# Substitutions in a nanobody designed against ribosomal protein eL31

The target is large ribosomal subunit protein eL31 from Bilateria.

Target sequence: MAPKKGEKKKGRSAINEVVTREYTINIHKRIHGISFKRRAPRALKEIRKFAVKEMGTPDVRIDTRLNKAVWAKGVRNVPYRMRVRLSRKRNEDEDSPNKLYTLVTYVPVTTYKGLQTVNVDEN

Starting nanobody (VHH), numbered sequentially along the chain: EVQLVESGGGLVQPGGSLTLSCAASGFSISDSYLAWYRQAPGKKRELVAFIEDDGDTRYMDSVKGRFTISRDNAKNSVYLQMNSLRAEDTAVYYCAAFSDDYNRDSWGQGTLVTVSS

In silico complex, binder last:
Amino acid sequence: MAPKKGEKKKGRSAINEVVTREYTINIHKRIHGISFKRRAPRALKEIRKFAVKEMGTPDVRIDTRLNKAVWAKGVRNVPYRMRVRLSRKRNEDEDSPNKLYTLVTYVPVTTYKGLQTVNVDEN
Amino acid sequence: EVQLVESGGGLVQPGGSLTLSCAASGFSISDSYLAWYRQAPGKKRELVAFIEDDGDTRYMDSVKGRFTISRDNAKNSVYLQMNSLRAEDTAVYYCAAFSDDYNRDSWGQGTLVTVSS
């Protein structure tokens, strides 16, 4: 199955559908005005807020690699931009029904030039 | 001790209305995202509506214009006003709260809504 590539910005999908999209988040813009000693935890909160707005689920889970990438240079020195993959997935926990949540994962890139928001078809 | 308790479920005729309530204890809802989910027999649990800590709301398409989620931080409660109910709205409805800590959530036990003649 070939992924659907090349699509520009997309509107929100129905909040109960499985979907995966990649985004570039401007972290610096979202933490403007926050004291330096609170920037890393605030950056994570802003990433969560972004995921809620884009994916339409209140249940957002941040992957460990993304968390580490935000904290990599301490509390003050957060990345200016990050490429992330937002995946609305079903919970496979036997004690929880198959509810949807959003997993935010880190996409390492060497450049942000030309990167657009895209749908990703995951196997 | 964190607890969410739903109430207001019951039997109602098509076209009727119900108000669901969810009272939180053991924490303040002020910084939480609050949601109503539902699960019909044989179906997956689905998000119905949620309200952010800043008051922004989202709804599944099939309930837009019929359901309204609201929060009352002073009463530590969240509500779902359900109007123009249909048989397809029959489900157990669950209240949920999502805190600032990622990967944390709290759930109620559910309240049954049955829409039938």
């Amino acid at each position: 199955m070939a992924p659907k590539k090349g699509e520009k910005k997309k509107g929100r999908s129905a909040i109960n559908e499985v979907v995966t999209r990649e985004y570039t988040i401007n972290i610096h813009k979202r933490i403007h005005g926050i004291s330096f000693k609170r920037r890393a935890p605030r950056a994570l909160k802003e990433i969560r807020k972004f995921a809620v707005k884009e994916m339409g689920t209140p249940d957002v889970r941040i992957d460990t690699r993304l968390n580490k990438a935000v904290w990599a240079k301490g509390v003050r020195n957060v990345p200016y931009r990050m490429r992330v993959r937002l995946s609305r997935k079903r919970n496979e926990d036997e004690d929880s029904p198959n509810k949807l949540y959003t997993l935010v994962t880190y996409v390492p890139v060497t450049t942000y030039k030309g990167l657009q928001t895209v749908n990703v078809d995951e196997n | 001790e964190v607890q969410l308790v739903e109430s207001g479920g019951g039997l109602v005729q098509p076209g009727g209305s119900l108000t669901l309530s969810c009272a939180a204890s053991g924490f303040s809802i002020s910084d939480s995202y609050l949601a109503w989910y539902r699960q019909a027999p044989g179906k997956k649990r689905e998000l119905v509506a949620f309200i952010e800590d800043d008051g922004d709301t989202r709804y599944m398409d099939s309930v837009k214009g019929r359901f309204t989620i609201s929060r009352d931080n002073a009463k530590n409660s969240v509500y779902l006003q359900m109007n123009s109910l249909r048989a397809e709205d029959t489900a157990v409805y669950y209240c949920a709260a999502f805190s600032d800590d990622y990967n944390r959530d709290s759930w109620g036990q559910g309240t049954l809504v049955t829409v039938s003649s």

All structures and binding effects described here are computed estimates that have not been tested experimentally.

## Round 1: R58T

R58T shortens a binder CDR2 arginine that lies against target K53 and hydrogen bonds to its backbone. In the prediction, the change seems to hurt. The variant cannot be placed reliably on the target, possibly because threonine is too short to reach that backbone. The starting design remains the reference, the best design so far.

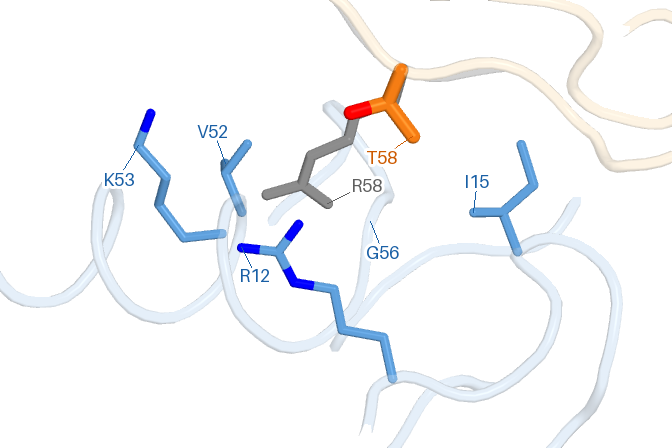
R58T is overlaid on the reference pose near target V52, K53 and G56, with the old side chain in gray, the new one in orange and target residues in blue. Dashes in these pictures mark polar contacts in a single prediction; a bond that most other predictions lack is treated as absent in the text.

## Round 2: S99M and D101Y

S99M and D101Y alter CDR3, where S99 grazes target R48 and D101 has no consistent partner. The pair leaves the nanobody a stronger predicted binder, and both substitutions enter the reference. M99 still only grazes R48, Y101 makes no steady contact, and binder D105 loses its salt bridge to target K99. These contacts do not explain the gain, and this round alone cannot assign it to either substitution.

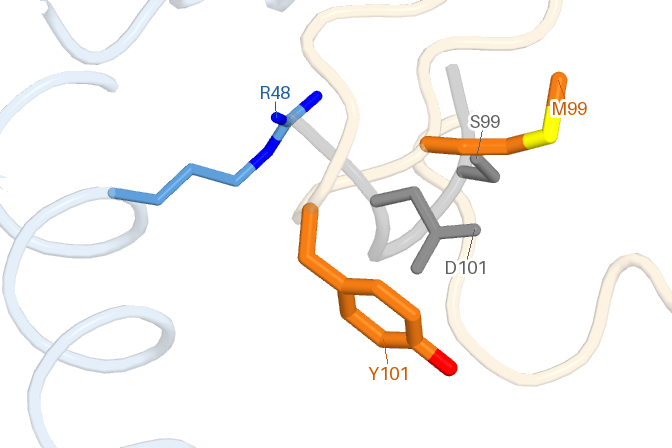
S99M and D101Y are shown with target R48.

## Round 3: D100V

D100V replaces a CDR3 aspartate whose backbone hydrogen bonds to target R48. The sequence containing it is predicted to bind more tightly and becomes the reference. V100 and the neighboring Y101 now rest against target K45, and binder N103 gains a hydrogen bond to target R48. Valine may suit the hydrocarbon stem of the lysine and help the surrounding loop settle against the helix.

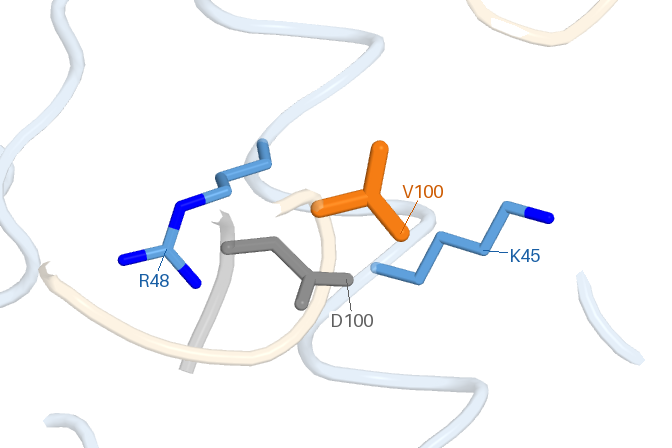
D100V is shown with target K45 and R48.

## Round 4: M99S

M99S restores serine at a CDR3 position where methionine only brushes target R48. The substitution essentially pushes predicted binding nowhere, and the reference keeps M99. Serine is just as peripheral, although binder F50 adds contact with target T57, and binder E52 with target V52 and K53. Methionine thus appears dispensable, which points to D101Y as the likelier source of the gain in round 2.

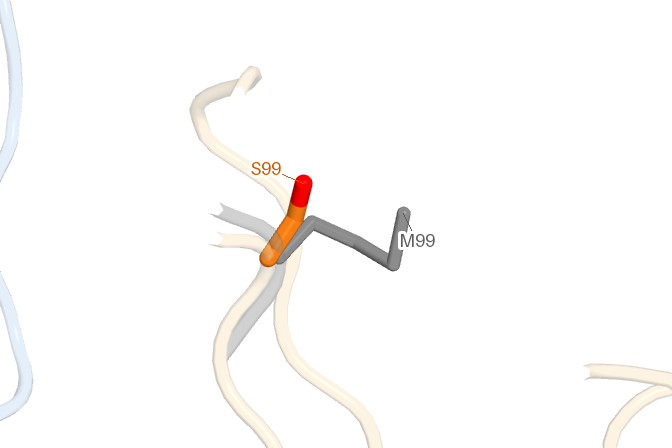
M99S is shown with no target residue close enough to be drawn.

## Round 5: M99N and Y101L

M99N and Y101L change the methionine at the edge of target R48 and the tyrosine lying against target P41 and K45. The changes seem to do little to modeled binding, and neither is retained. L101 keeps the K45 contact and forms a backbone hydrogen bond to R48, while binder Y33 trades target P58 for R48. Leucine may supply enough nonpolar surface to stand in for the ring.

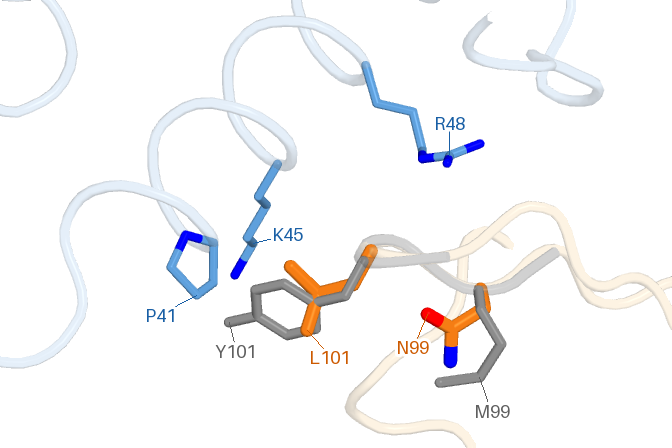
M99N and Y101L are shown with target P41, K45 and R48.

## Round 6: F50W

F50W enlarges a CDR2 ring that sits on target V52 and P58. It leaves the nanobody an about equally good binder in the prediction, so F50 stays. Tryptophan covers the same residues and extends to target G56 and T57. The site evidently has room for a larger ring, but phenylalanine may already provide the packing that matters.

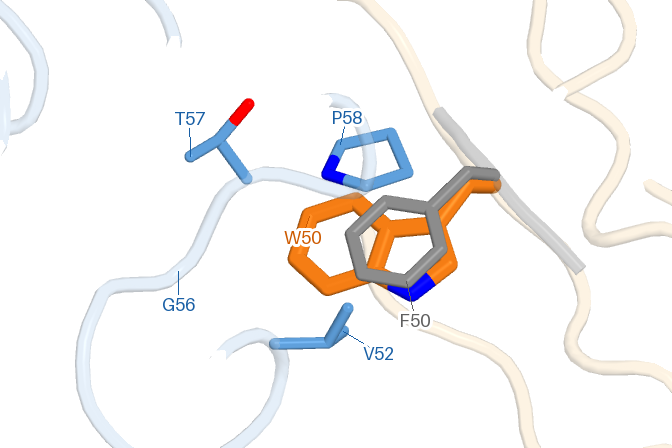
F50W is shown with target V52, G56, T57 and P58.

## Round 7: R58Y and Y102D

R58Y replaces the CDR2 arginine, which in this reference hydrogen bonds to the backbone of target V52. Y102D replaces a CDR3 tyrosine whose own backbone bonds to target R48. The sequence containing both is predicted to bind far more loosely and is set aside. No dependable binding geometry emerges. Loss of the arginine's backbone contact would agree with round 1, but Y102D may also contribute.

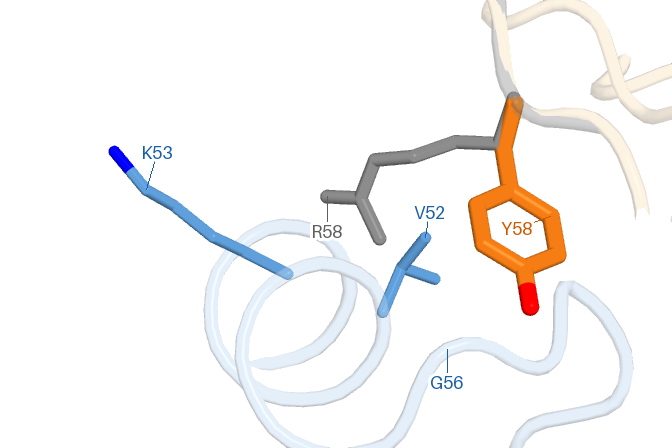
R58Y is overlaid on the reference pose beside target V52, K53 and G56.

## Round 8: Y101T and N103D

Y101T shrinks the CDR3 side chain on target P41 and K45. N103D adds a charge where asparagine touches target R61 and hydrogen bonds to target R48 and the I62 backbone. Together they push predicted binding sharply downward, and the reference is unchanged.

D103 keeps these partners and forms a salt bridge with R48, but T101 leaves P41 and K45, and binder D54 loses its salt bridge to target K49. The lost interactions may outweigh both the new ion pair and new hydrogen bonds from binder K44 to the target backbone, although the effects of the two substitutions cannot be separated.

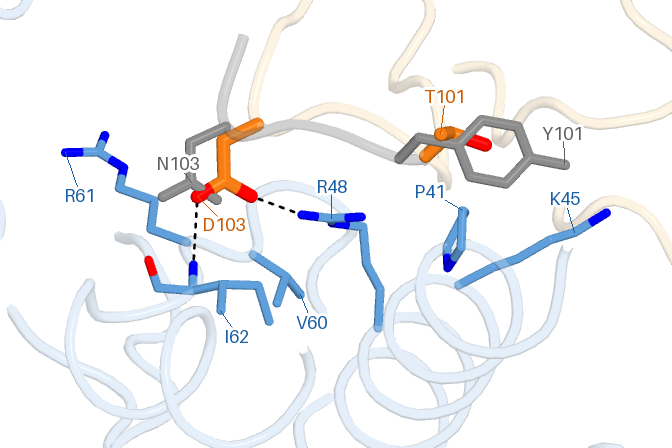
Y101T and N103D are shown with target P41, K45, R48, R61 and I62.

## Round 9: F50L

F50L exchanges the CDR2 ring on target V52 and P58 for a branched aliphatic side chain. The change seems to hurt computed binding and is not kept. Leucine touches target G56 and P58 but no longer V52. The binder shifts, and its D53 and D54 lose their salt bridges to target K45 and K49. Since tryptophan is tolerated, a broad aromatic face may be what holds the pose.

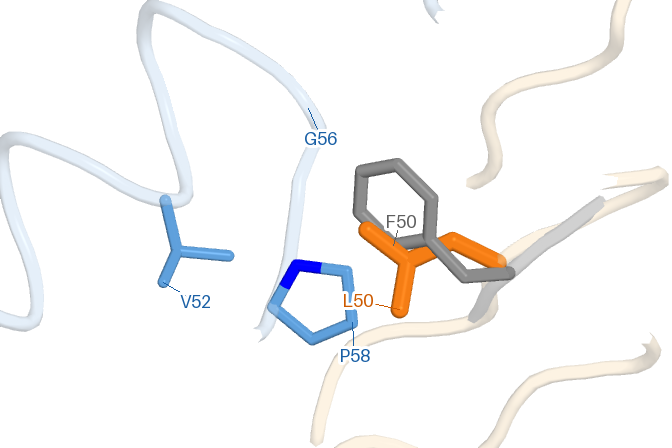
F50L is shown near target V52, G56 and P58, with the reference binder overlaid on the variant's pose.

## Round 10: D105W

D105W replaces a CDR3 aspartate that lies close to the similarly charged target D59. It leaves the nanobody a much weaker predicted binder, and D105 stays. The model finds no convincing pose, so the cause is uncertain. Tryptophan may be too bulky here, offsetting any relief of charge repulsion.

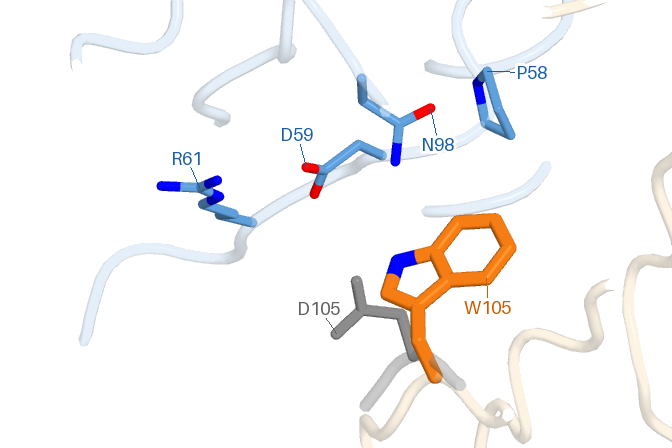
D105W is shown with target P58, D59, R61 and N98.

## Round 11: Y101D and Y102T

Y101D and Y102T remove adjacent CDR3 rings. The first tyrosine contacts target P41 and K45, and the second bonds through its backbone to target R48. The sequence containing them is expected to bind much more loosely and is not carried forward. D101 still touches K45 and T102 preserves the backbone bond, but the pose moves and binder D53 and D54 lose their salt bridges. One or both tyrosines may help position the binder along the helix.

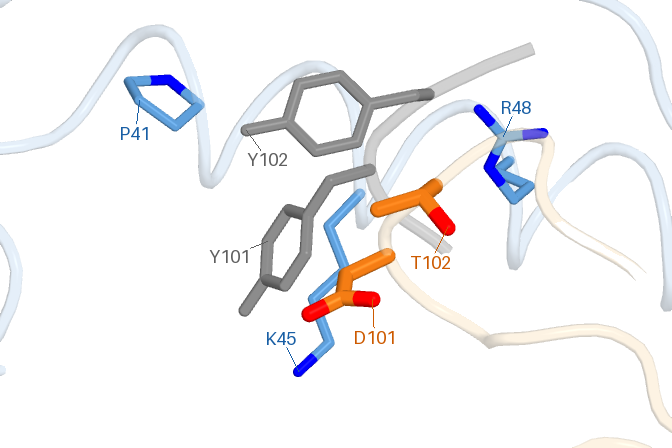
Y101D and Y102T are shown with target P41, K45 and R48.

## Round 12: F50I and V100A

F50I alters the CDR2 contact with target V52 and P58, while V100A trims the CDR3 contact with target K45. The pair pushes modeled binding steeply downward, and the reference stands. The variant has no well-defined position on the target. Reducing nonpolar surface in both loops is a plausible cause, with the share of each unknown.

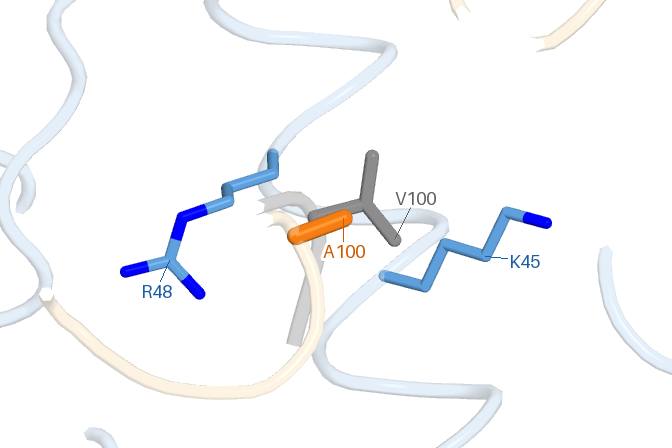
V100A is overlaid on the reference pose beside target K45 and R48.

## Round 13: R58Y and Y102E

R58Y is now paired with Y102E, changing the residues that hydrogen bond to the target V52 backbone and to target R48, respectively. The changes seem to hurt predicted binding severely and are dropped. As in round 7, no reliable complex is obtained. The extra length of glutamate over aspartate does not rescue the combination.

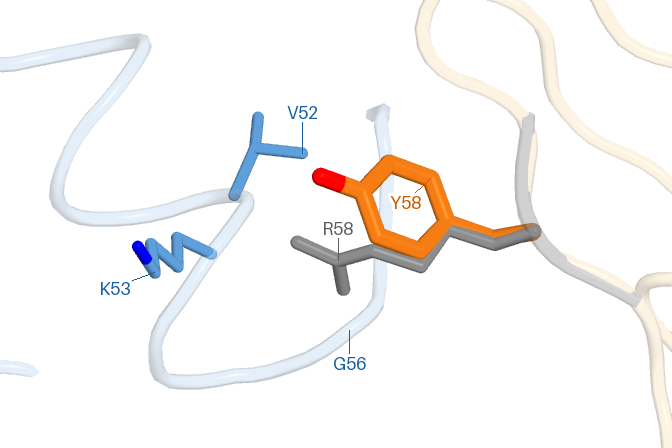
R58Y is superimposed on the reference pose with target V52, K53 and G56.

## Round 14: Y33W

Y33W enlarges the CDR1 ring that rests on target V52 and P58. It leaves the nanobody a weaker binder in the model, so Y33 is retained. Tryptophan contacts target R48, K49 and V52 but gives up P58. The larger ring may fit less well where the target's helix meets the following loop.

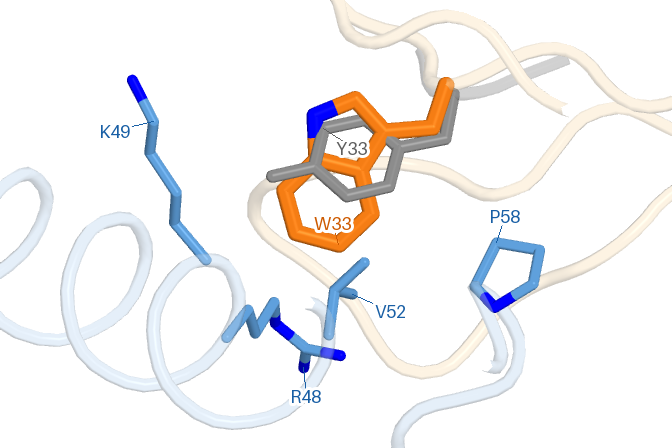
Y33W is shown with target R48, K49, V52 and P58.

## Round 15: R58W and Y102E

R58W puts an indole in place of the arginine bonded to the target V52 backbone, and Y102E changes the tyrosine whose backbone meets target R48. The sequence containing both is computed to bind far more loosely and is not adopted. Its placement on the target is uncertain. Tryptophan probably cannot reproduce arginine's flexible reach and hydrogen bonding, although the acid at binder position 102 again confounds the result.

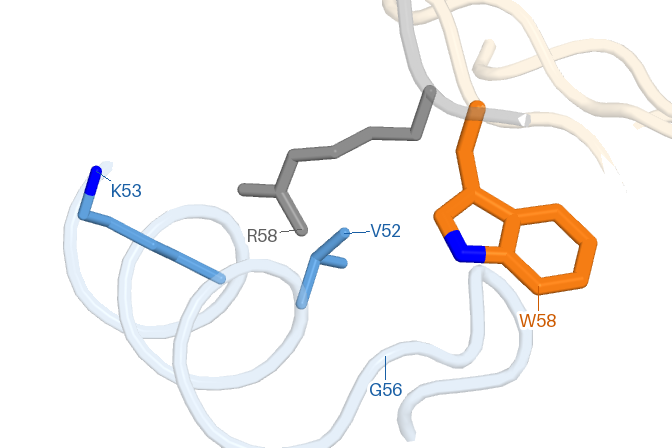
R58W is shown with target V52, K53 and G56.

## Round 16: Y101D

Y101D alone returns aspartate to the CDR3 position that lies against target P41 and K45. The substitution pushes predicted binding downward, and Y101 stays. Aspartate only skims target K45 and R48, despite their complementary charge. Together with the tolerance of leucine in round 5, this suggests that nonpolar bulk serves this position better than a short acid.

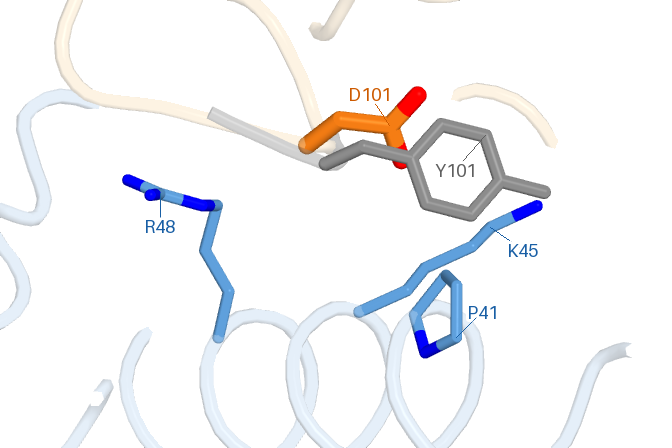
Y101D is shown with target P41, K45 and R48.

## Round 17: E52L

E52L replaces a CDR2 glutamate in marginal contact with target K49 and V52. The change seems to help in the prediction and joins the reference. Leucine itself only brushes target V52 and K53. Nearby, however, binder Y33 gains contact with target R48 and a hydrogen bond to the K49 backbone, and binder D56 forms a salt bridge with target K53. The benefit may be indirect, with removal of a poorly paired charge letting its neighbors engage.

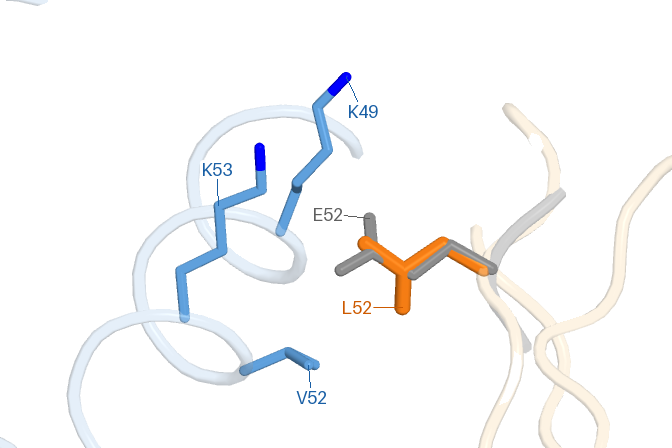
E52L is shown with target K49, V52 and K53.

## Round 18: D56I and F98T

D56I replaces the CDR2 aspartate paired with target K53, and F98T replaces the CDR3 ring lying on target P58 and D59. They leave the nanobody a far weaker predicted binder, and neither is kept. No trustworthy pose results. Removing the salt bridge, the aromatic packing or both could be responsible.

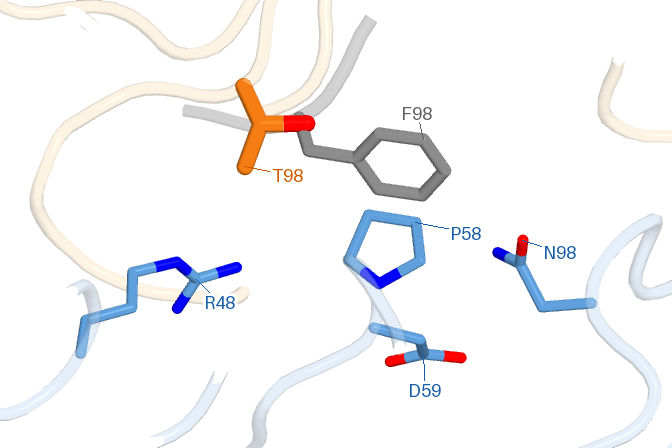
F98T is shown with target R48, P58, D59 and N98.

## Final design and target preferences

The best design is the reference from round 17, which carries E52L, S99M, D100V and D101Y. It is predicted to bind far better than the starting nanobody, and its interface is modeled with confidence.

Final sequence: EVQLVESGGGLVQPGGSLTLSCAASGFSISDSYLAWYRQAPGKKRELVAFILDDGDTRYMDSVKGRFTISRDNAKNSVYLQMNSLRAEDTAVYYCAAFMVYYNRDSWGQGTLVTVSS

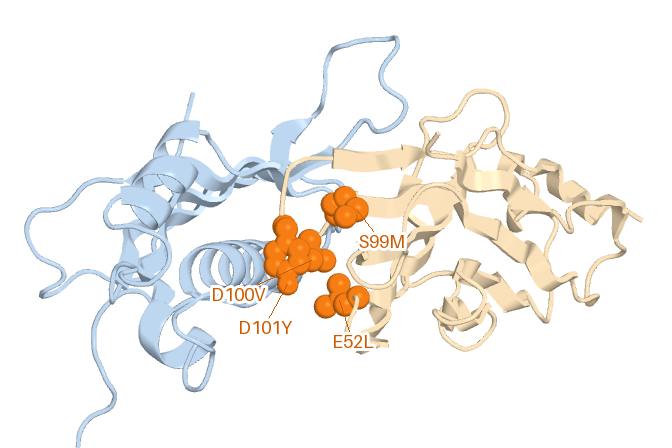
The final complex shows the target in pale blue, the binder in pale orange and the side chains that differ from the start as orange spheres.

The predictions favor aromatic cover over the target patch around V52 and P58, supplied by binder Y33, F50 and F98. Position 50 accepts phenylalanine or tryptophan but fares worse with leucine, and position 33 prefers tyrosine to tryptophan.

Along the target's basic helix, the predictions favor a mixture of acidic and nonpolar side chains. Binder D53, D54 and D56 pair with target K45, K49 and K53, respectively. Yet leucine at binder position 52, valine at 100 and tyrosine at 101 each outperform an acid, so a positive surface does not reward negative charge everywhere. Leucine also appears acceptable at 101, and position 99 is permissive. Hydrogen bonds from binder R58 to the target backbone, and from binder N103 to target R48 and the I62 backbone, complete the interface.

The predictions argue against shortening binder R58 to threonine, removing the ring at 50, returning aspartate to 101 or placing tryptophan at 105. Keeping binder D56, F98, Y102 and N103 is also prudent, although the evidence for each comes only from paired substitutions.